Studying a computed binder for a DUF2653 domain-containing protein

The target is a DUF2653 domain-containing protein from Paenibacillus; the DUF label marks a protein family first catalogued without a known function. The binder is a small helical protein of 88 residues. Every structure and every outcome here is computed from a modelled interface, not measured, so whether any of these designs really binds is unknown.

Target sequence: MRLSEQEIINAICMHLAERKQLQPTQIEVEMMWDEDYGFSAEVHSEGRSYIIIASTIKEAIARYMLTQHNVEVISEQIHLQLNEEIVADIIYN
Starting binder sequence: QQQREEYRKEFERALRKAKRILRMFEGADTEEDREVIKADYRGLKKRLLESALVGLMENFIEWANGPSNEEGLERLIEALEYWFEAVQ

Here is the predicted structure of the unmutated complex.
């Protein structure tokens, strides 16, 4: 199964909104890849910005898979890839 | 001259990387994530200690030997900003 960049962004927004007691629409996310730091996301919320690293992105994806697709996955099954956009490949087996 | 331009590029690169690491600290919610980020910060400090910039920044070695935490990184950013403007 593959999540599009927009689906990853939605997963991050939902995850952070729950933790910060915000609405997902109050959170803006930009996916990033960097040669030195790998995959990350810039988050804009409440007039601030910060960066979450790949482990937090995968945590958000795992939560999204459980809540939206009723599938339990772990970080080792989630592979971020840089194609024409950033995607997440979920490997079940 | 050419030397001044090379120093400016090095300060700009170092400052960009330091600010990115600070924003990662600000986004970290677990101790495991903070340890990953501290390792990135230690790598930046090592590269700076090996660079020509170390000879230009007063007290840099003292800052580099400080704790690899968010407060230490904030102080490093202030030092880099000071020296970046000085080479403009």
């Amino acid at each position: 199964m593959r999540l599009s960049e927009q689906e990853i962004i939605n997963a991050i927004c939902m995850h952070l909104a729950e933790r910060k007691q915000l609405q997902p629409t109050q959170i803006e996310v930009e996916m990033m890849w960097d040669e030195d730091y790998g995959f990350s996301a810039e988050v804009h919320s409440e007039g601030r910005s910060y960066i979450i690293i790949a482990s937090t992105i995968k945590e958000a994806i795992a939560r999204y898979m459980l809540t939206q697709h009723n599938v339990e996955v772990i970080s080792e099954q989630i592979h971020l890839q840089l194609n024409e956009e950033i995607v997440a490949d979920i490997i079940y087996n | 001259q050419q030397q001044r331009e090379e120093y400016r590029k090095e300060f700009e690169r170092a400052l960009r990387k330091a600010k990115r690491i600070l924003r990662m600290f600000e986004g970290a919610d677990t101790e495991e994530d903070r340890e990953v980020i501290k390792a990135d910060y230690r790598g930046l400090k090592k590269r700076l200690l090996e660079s020509a910039l170390v000879g230009l920044m007063e007290n840099f070695i003292e800052w580099a030997n400080g704790p690899s935490n968010e407060e230490g990184l904030e102080r490093l950013i202030e030092a880099l900003e000071y020296w970046f403007e000085a080479v403009q």

The starting design lays its first two helices against the target. On helix 1, binder K17 forms a salt bridge with target D36, while R20 and I21 rest on target Y37. Further along, R23 pairs with target E42, and M24 fits among target Y37, I51 and I53. In the loop after helix 1, binder D29 meets target R19. On helix 2, D33 hydrogen-bonds to target S55 and T56, V36 and I37 cover target I53, and D40 lies against target Y37. The site therefore mixes acidic residues, an exposed tyrosine and a greasy strand. Each round below changes one or two binder residues in the best design so far, called the baseline.

Quick question: does R23K/N65D make the binder bind the target better? Yes, binding is predicted to go up by a large margin, and both mutations join the baseline. R23 sits on helix 1, with a salt bridge to target E42 and a backbone-to-backbone hydrogen bond with target I51. K23 keeps both, and adds a hydrogen bond to target S49 and packing on target Y50. Residue 65, on helix 4, has no steady target contact before or after. The contacts point towards K23 as the source of the gain, but the mutations arrive together, so neither can be given the credit.

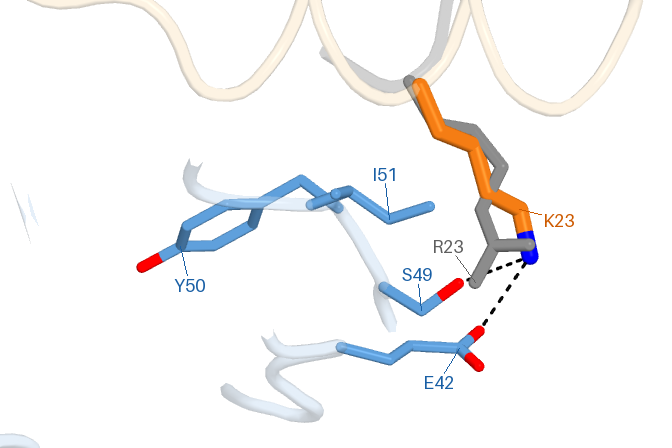
Close-up of R23K, with the old side chain in gray, the new one in orange and target residues E42, S49, Y50 and I51 in blue. The close-ups each come from a single predicted structure, whose polar contacts are dashed; a bond that most other predictions lack is treated as absent in the text.

Could R20N/M24L boost the affinity of the binder for the target? No, it is predicted to reduce binding severely, so the baseline stays as it was. Both residues sit on helix 1. Before the change, R20 packs on target Y37, and M24 packs on target Y37, I51 and I53. Afterwards the model cannot place either new side chain with confidence. Asparagine is shorter than arginine and uncharged, which may cost contact with the tyrosine, but the pair cannot be separated and the leucine may share the blame.

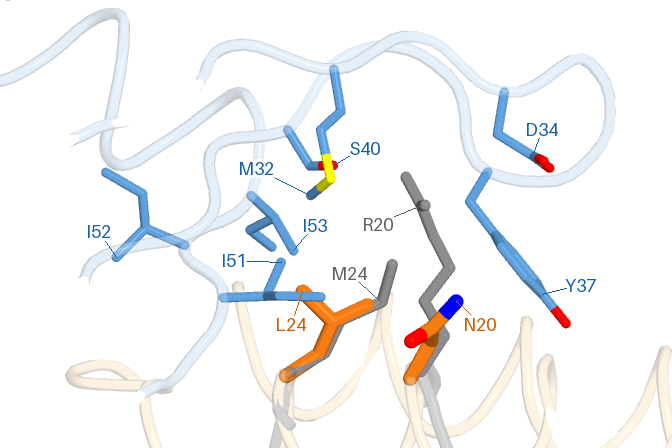
Close-up of R20N and M24L laid onto the earlier design's pose, with target residues including Y37, I51 and I53.

Classify the effect of I21L on binding to the target as increased, decreased or unchanged. Increased, by prediction, and L21 is carried forward. This helix 1 residue packs on target Y37 both as isoleucine and as leucine, so its own contact hardly changes in kind. The differences appear nearby: binder R13 gains a salt bridge with target D36, and K17 gains one with target D34 plus a hydrogen bond from its backbone to target Y37. Perhaps the differently branched leucine lets the helix settle closer to the acidic residues.

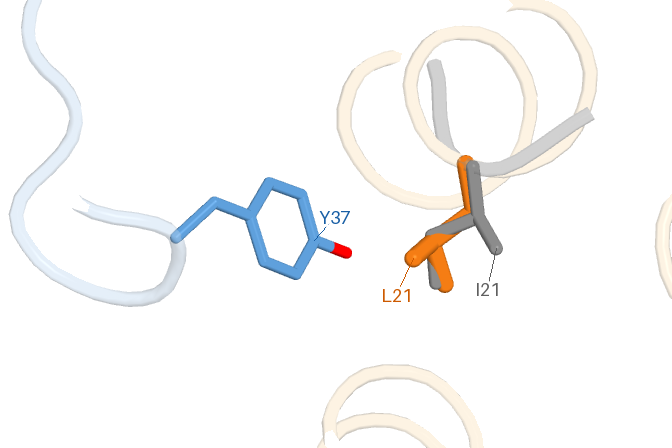
Close-up of I21L beside target Y37.

Does E32G bring about stronger binding than that of the baseline? Yes, stronger binding is predicted, and G32 enters the baseline. Position 32 is on helix 2, and neither the glutamate nor the glycine has a steady contact with the target. The one noted change elsewhere is a loss, as K23 no longer packs on target Y50. The contacts do not explain this gain.

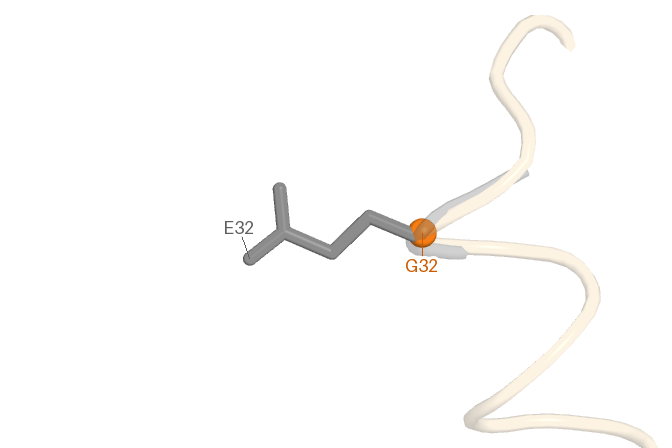
Close-up of E32G, where no target residue is close enough to be drawn.

Quick question: does R47K make the binder bind the target better? No, it is predicted to bind worse, and R47 is kept. On helix 2, R47 packs on target D36 and forms a salt bridge with it. K47 carries the same positive charge but only grazes D36 in this model, and the hydrogen bond from K17's backbone to target Y37 disappears too. A likely reason is that lysine holds the aspartate less securely here than arginine does.

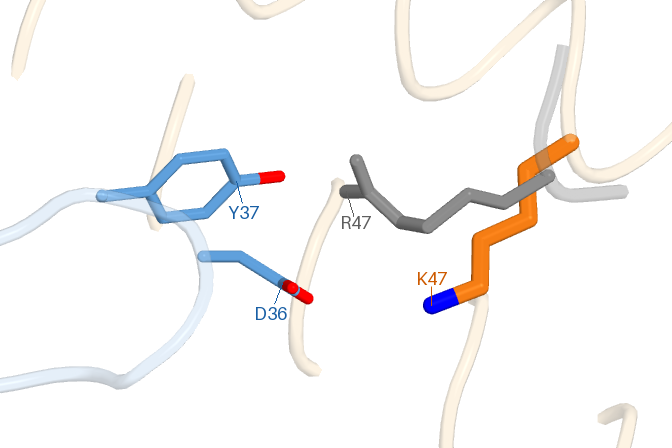
Close-up of R47K near target residues D36 and Y37.

Could L21F boost the affinity of the binder for the target? No, it is predicted to reduce binding greatly, so L21 stays. The phenylalanine still packs on target Y37, and two small gains appear: K23 touches target Y50, and R47 hydrogen-bonds to Y37. Against that, K17 and R20 both lose their salt bridges with target D34, and K17's backbone loses its hydrogen bond to Y37. The larger aromatic side chain may fit on the tyrosine only by disturbing its charged neighbours.

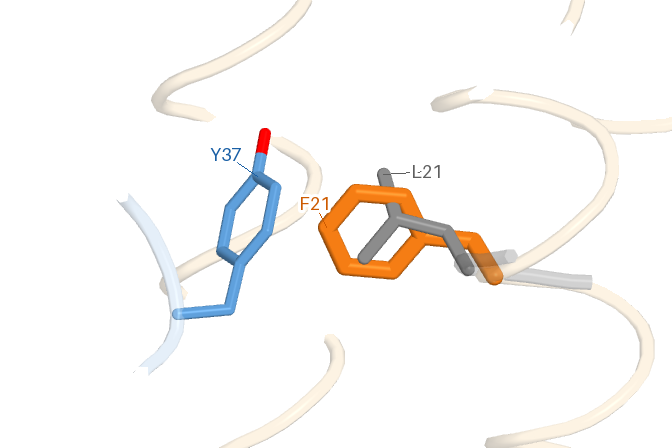
Close-up of L21F beside target Y37.

Classify the effect of D33V on binding to the target as increased, decreased or unchanged. Decreased, and by a wide margin in the prediction; D33 remains. This helix 2 aspartate packs on target I53 and hydrogen-bonds to target S55 and T56. With valine, the model gives no trustworthy placement at the position. Valine is similar in size but its side chain cannot form hydrogen bonds, so the two polar target residues probably lose their partner.

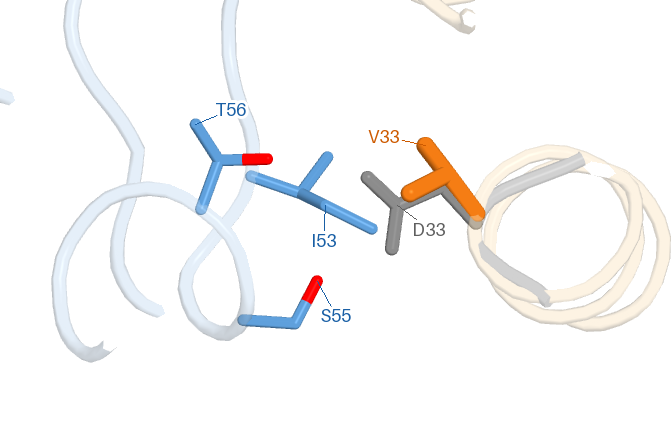
Close-up of D33V laid onto the earlier design's pose, with target residues I53, S55 and T56.

Does K17L bring about stronger binding than that of the baseline? No, binding is predicted to weaken drastically, and K17 is kept. On helix 1, K17 makes salt bridges with target D34 and D36, packs on target Y37 and hydrogen-bonds to Y37 through its backbone. L17 keeps the backbone bond and the packing on Y37, and also lies against D36, but both salt bridges are gone. Binder R16 picks up a salt bridge with D34, while R47 no longer packs on D36. The likely problem is an uncharged, greasy side chain set against acidic residues.

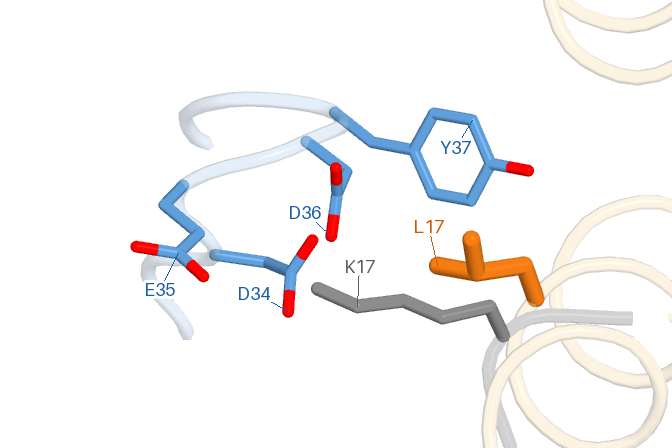
Close-up of K17L with target residues D34, E35, D36 and Y37.

Quick question: does D29L/I37E make the binder bind the target better? No, it is predicted to bind far worse, and neither mutation is kept. D29, in the loop after helix 1, packs on target R19 and forms a salt bridge with it; I37, on helix 2, packs on target I53. Neither replacement is placed with confidence. The swap puts a greasy residue opposite an arginine and a charged one opposite an isoleucine, a plausible mismatch at both ends, though the round cannot say which matters more.

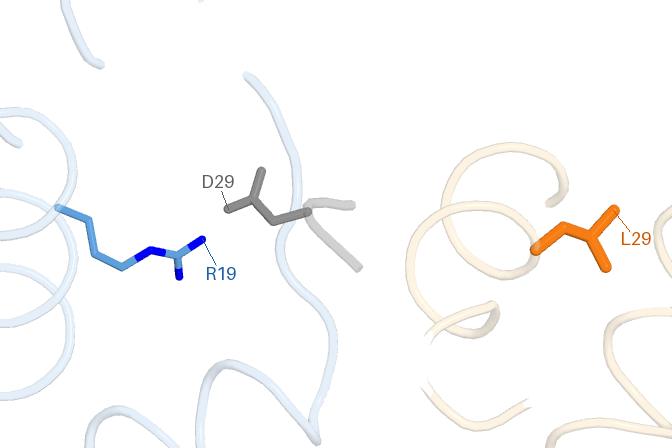
Close-up of D29L laid onto the earlier design's pose, with target residue R19.

Could V36T boost the affinity of the binder for the target? No, binding is predicted to stay about level, and V36 is retained. This helix 2 residue packs on target I53, and threonine does the same, while K23 regains packing on target Y50. Valine and threonine are close in size and shape, which probably explains why the swap is tolerated despite the added hydroxyl.

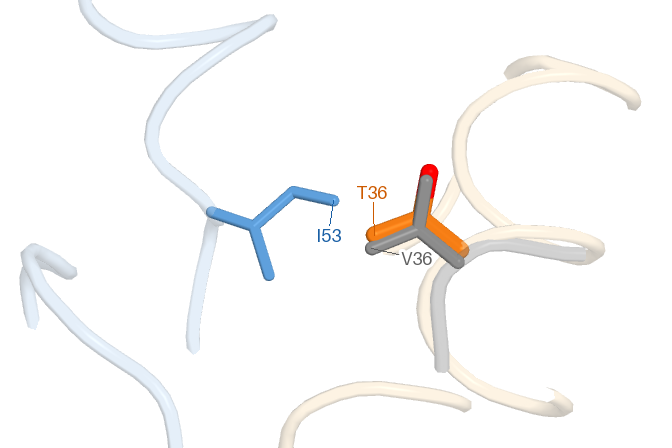
Close-up of V36T beside target I53.

Classify the effect of D33E/L44N on binding to the target as increased, decreased or unchanged. Decreased, again by a large predicted margin, so D33 and L44 both stay. D33 holds target S55 and T56 by hydrogen bonds and packs on target I53, whereas L44, further along helix 2, has only a marginal contact with target Y37. Neither new residue is confidently placed. Glutamate keeps the negative charge but is longer, so it may not fit where aspartate does; the asparagine could contribute as well.

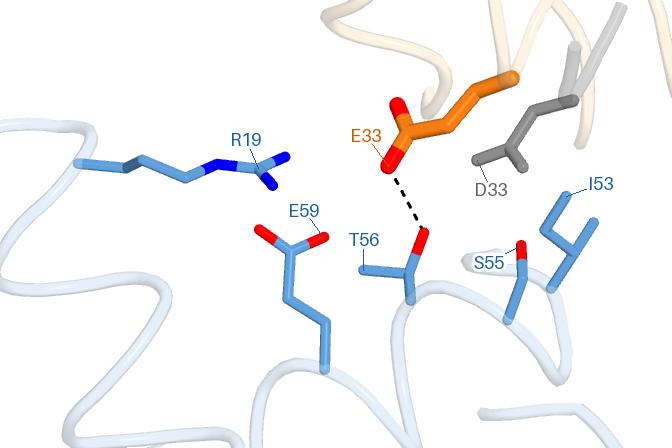
Close-up of D33E with target residues R19, I53, S55, T56 and E59.

Does R20M/D29E bring about stronger binding than that of the baseline? Yes, stronger binding is predicted, and both mutations are carried forward. On helix 1, R20 has a salt bridge with target D34 and packs on target Y37 and I51. M20 gives up the salt bridge but packs on all three. In the loop, E29 keeps D29's salt bridge and packing with target R19, and adds a hydrogen bond to target H15 and packing on target T56, although it also brings its negative charge near target E59. The longer acid may simply reach more of the target, but the gain belongs to the pair and cannot be divided.

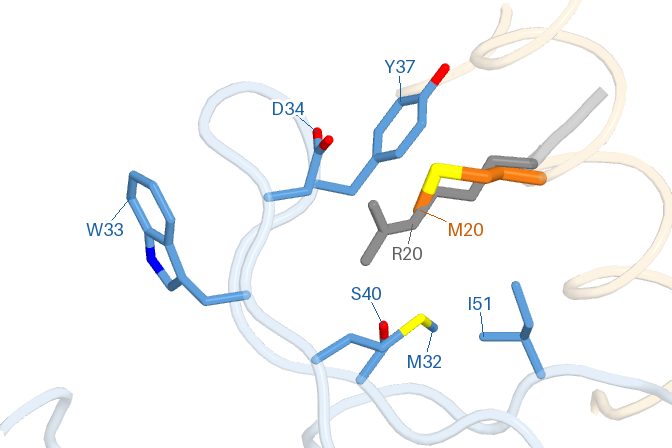
Close-up of R20M with target residues including D34, Y37 and I51.

Quick question: does K23I make the binder bind the target better? No, it is predicted to bind far worse, and K23 stays. On helix 1, K23 joins a salt bridge with target E42, a hydrogen bond to target S49, packing on target Y50 and I51, and a backbone-to-backbone bond with I51. I23 has no confident placement. Isoleucine could suit the greasy neighbours, but it has no charge to offer E42, which is the likely cost.

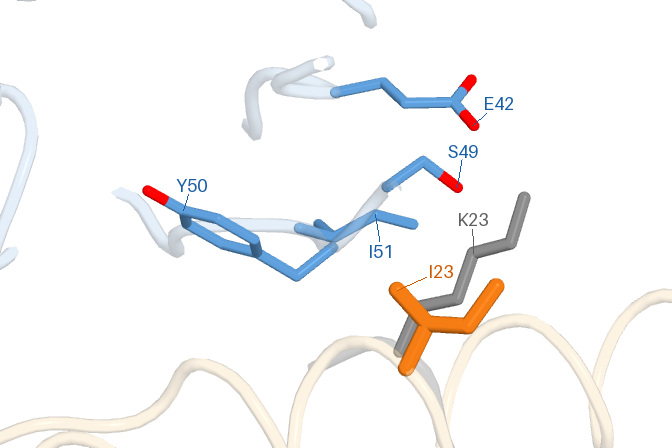
Close-up of K23I laid onto the earlier design's pose, with target residues E42, S49, Y50 and I51.

Could L44M/R47K boost the affinity of the binder for the target? No, binding is predicted to stay about level, and the baseline is unchanged. On helix 2, M44 makes the same faint contact with target Y37 as L44 did. K47 keeps the salt bridge with target D36 but not arginine's packing on it. The retained charge pairing probably limits the harm. R47K alone looked worse on an earlier baseline, and because L44M is present here, the reason for the milder result stays open.

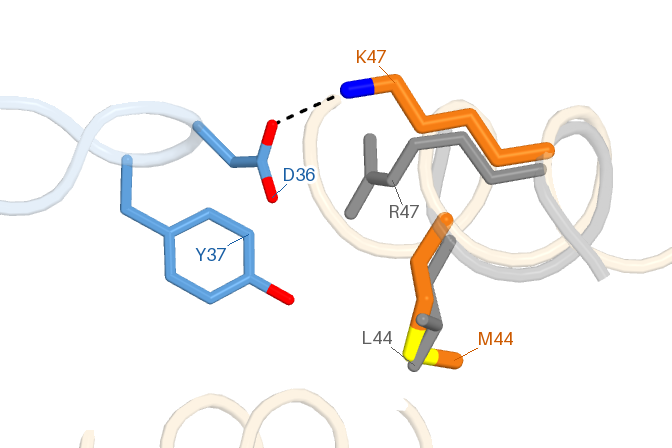
Close-up of L44M and R47K with target residues D36 and Y37.

Classify the effect of E6I on binding to the target as increased, decreased or unchanged. Unchanged, or nearly so, by prediction, and E6 is kept. Position 6 lies towards the start of helix 1 and has no steady target contact with either residue. Even a switch from charged to greasy is expected to matter little to an interface it does not touch.

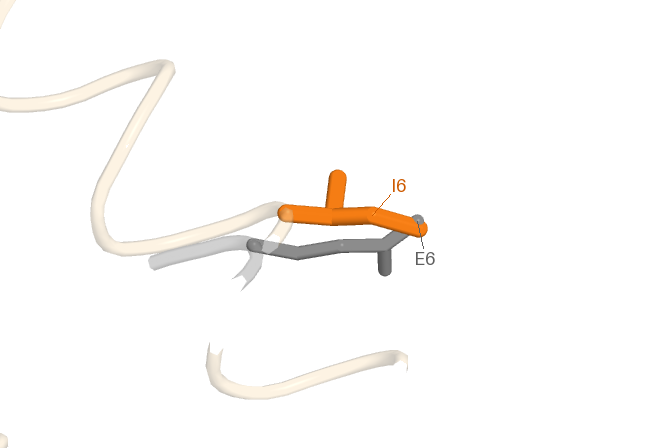
Close-up of E6I, where no target residue is close enough to be drawn.

Does G43A bring about stronger binding than that of the baseline? No; predicted binding roughly matches it, and G43 stays. This helix 2 position makes no steady contact with the target as glycine or as alanine. The added methyl group is small and away from the interface, in keeping with the flat result.

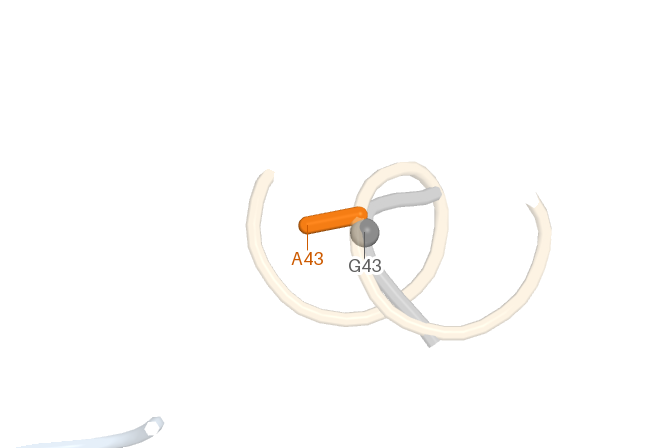
Close-up of G43A, where no target residue is close enough to be drawn.

Quick question: does D40L make the binder bind the target better? No, binding is predicted to stay about the same, and D40 is kept. On helix 2, D40 packs on target Y37 without a salt bridge or hydrogen bond to the target. L40 packs on the same tyrosine. Since the aspartate's charge has no target partner here, losing it probably costs little.

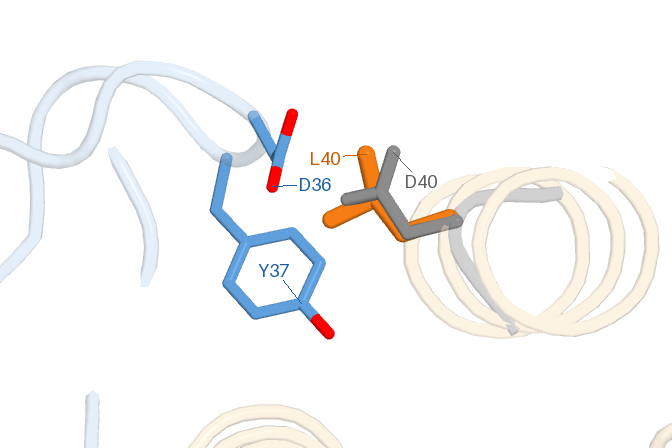
Close-up of D40L with target residues D36 and Y37.

Could R47N boost the affinity of the binder for the target? No, it is predicted to reduce binding, and R47 stays. R47 packs on target D36 and forms a salt bridge with it, while N47 has no steady contact with the target at all. K17 also loses its salt bridge with target D34 and its backbone hydrogen bond to target Y37. Asparagine is short and uncharged, so it probably cannot replace arginine's hold on the aspartate.

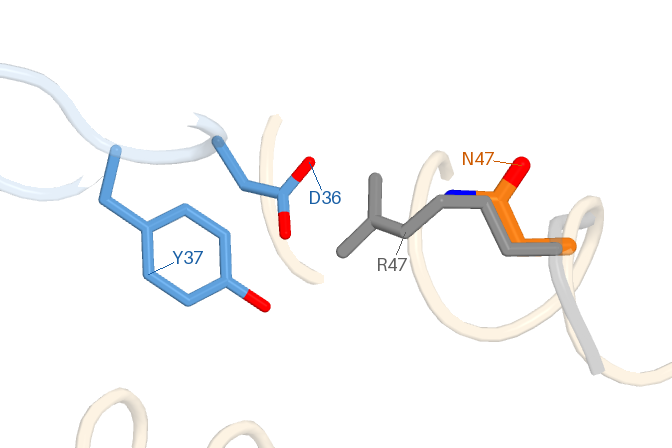
Close-up of R47N with target residues D36 and Y37.

The overall best is therefore the baseline that came out of R20M/D29E. It carries R20M, I21L, R23K, D29E, E32G and N65D, and is predicted to bind far better than the starting design.

Final binder sequence: QQQREEYRKEFERALRKAKMLLKMFEGAETEGDREVIKADYRGLKKRLLESALVGLMENFIEWADGPSNEEGLERLIEALEYWFEAVQ

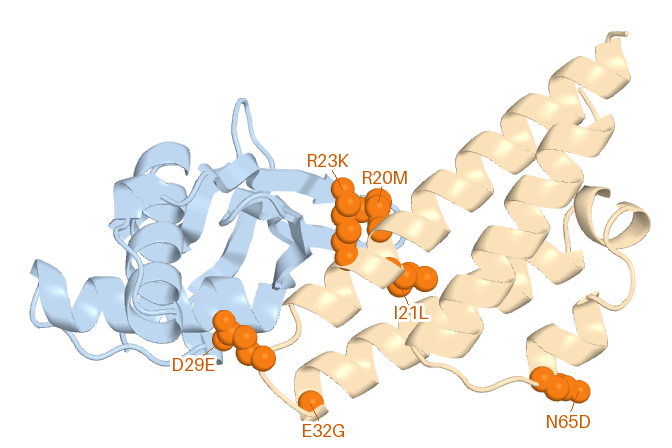
The whole final complex, with the target in pale blue, the binder in pale orange and the side chains that differ from the start as orange spheres.

What does this target want from a binder? The predictions favor positive charge facing its acidic residues, D34, E35, D36 and E42. Binder K17 is the clearest case, since leucine there costs a great deal. K23 serves E42 in the same way and should not become isoleucine; its advantage over arginine is likely but was seen only alongside N65D. At position 47, arginine is the safest choice: asparagine looks worse, and lysine looks worse alone but about level beside L44M.

Around target Y37, I51 and I53, the predictions favor flexible or compact greasy side chains. At 21, leucine beats isoleucine, and phenylalanine should be avoided. Methionine at 20 is promising, though it came with D29E. M24 and I37 are worth keeping, with the caution that each was changed only together with another residue. Position 36 accepts valine or threonine, and position 40 accepts aspartate or leucine.

Near target R19, S55 and T56, acids are favored. Position 33 wants aspartate in particular: valine alone is heavily penalized, and glutamate fared as badly, though paired with L44N. At 29 an acid suits R19, with glutamate the likely better choice and leucine a poor one, both judged from paired changes. Away from the interface, positions 6 and 43 tolerate change, while glycine at 32 is favored for reasons the contacts do not show. Above all, avoid trading a charged or hydrogen-bonding side chain for a greasy one where the target offers it a partner.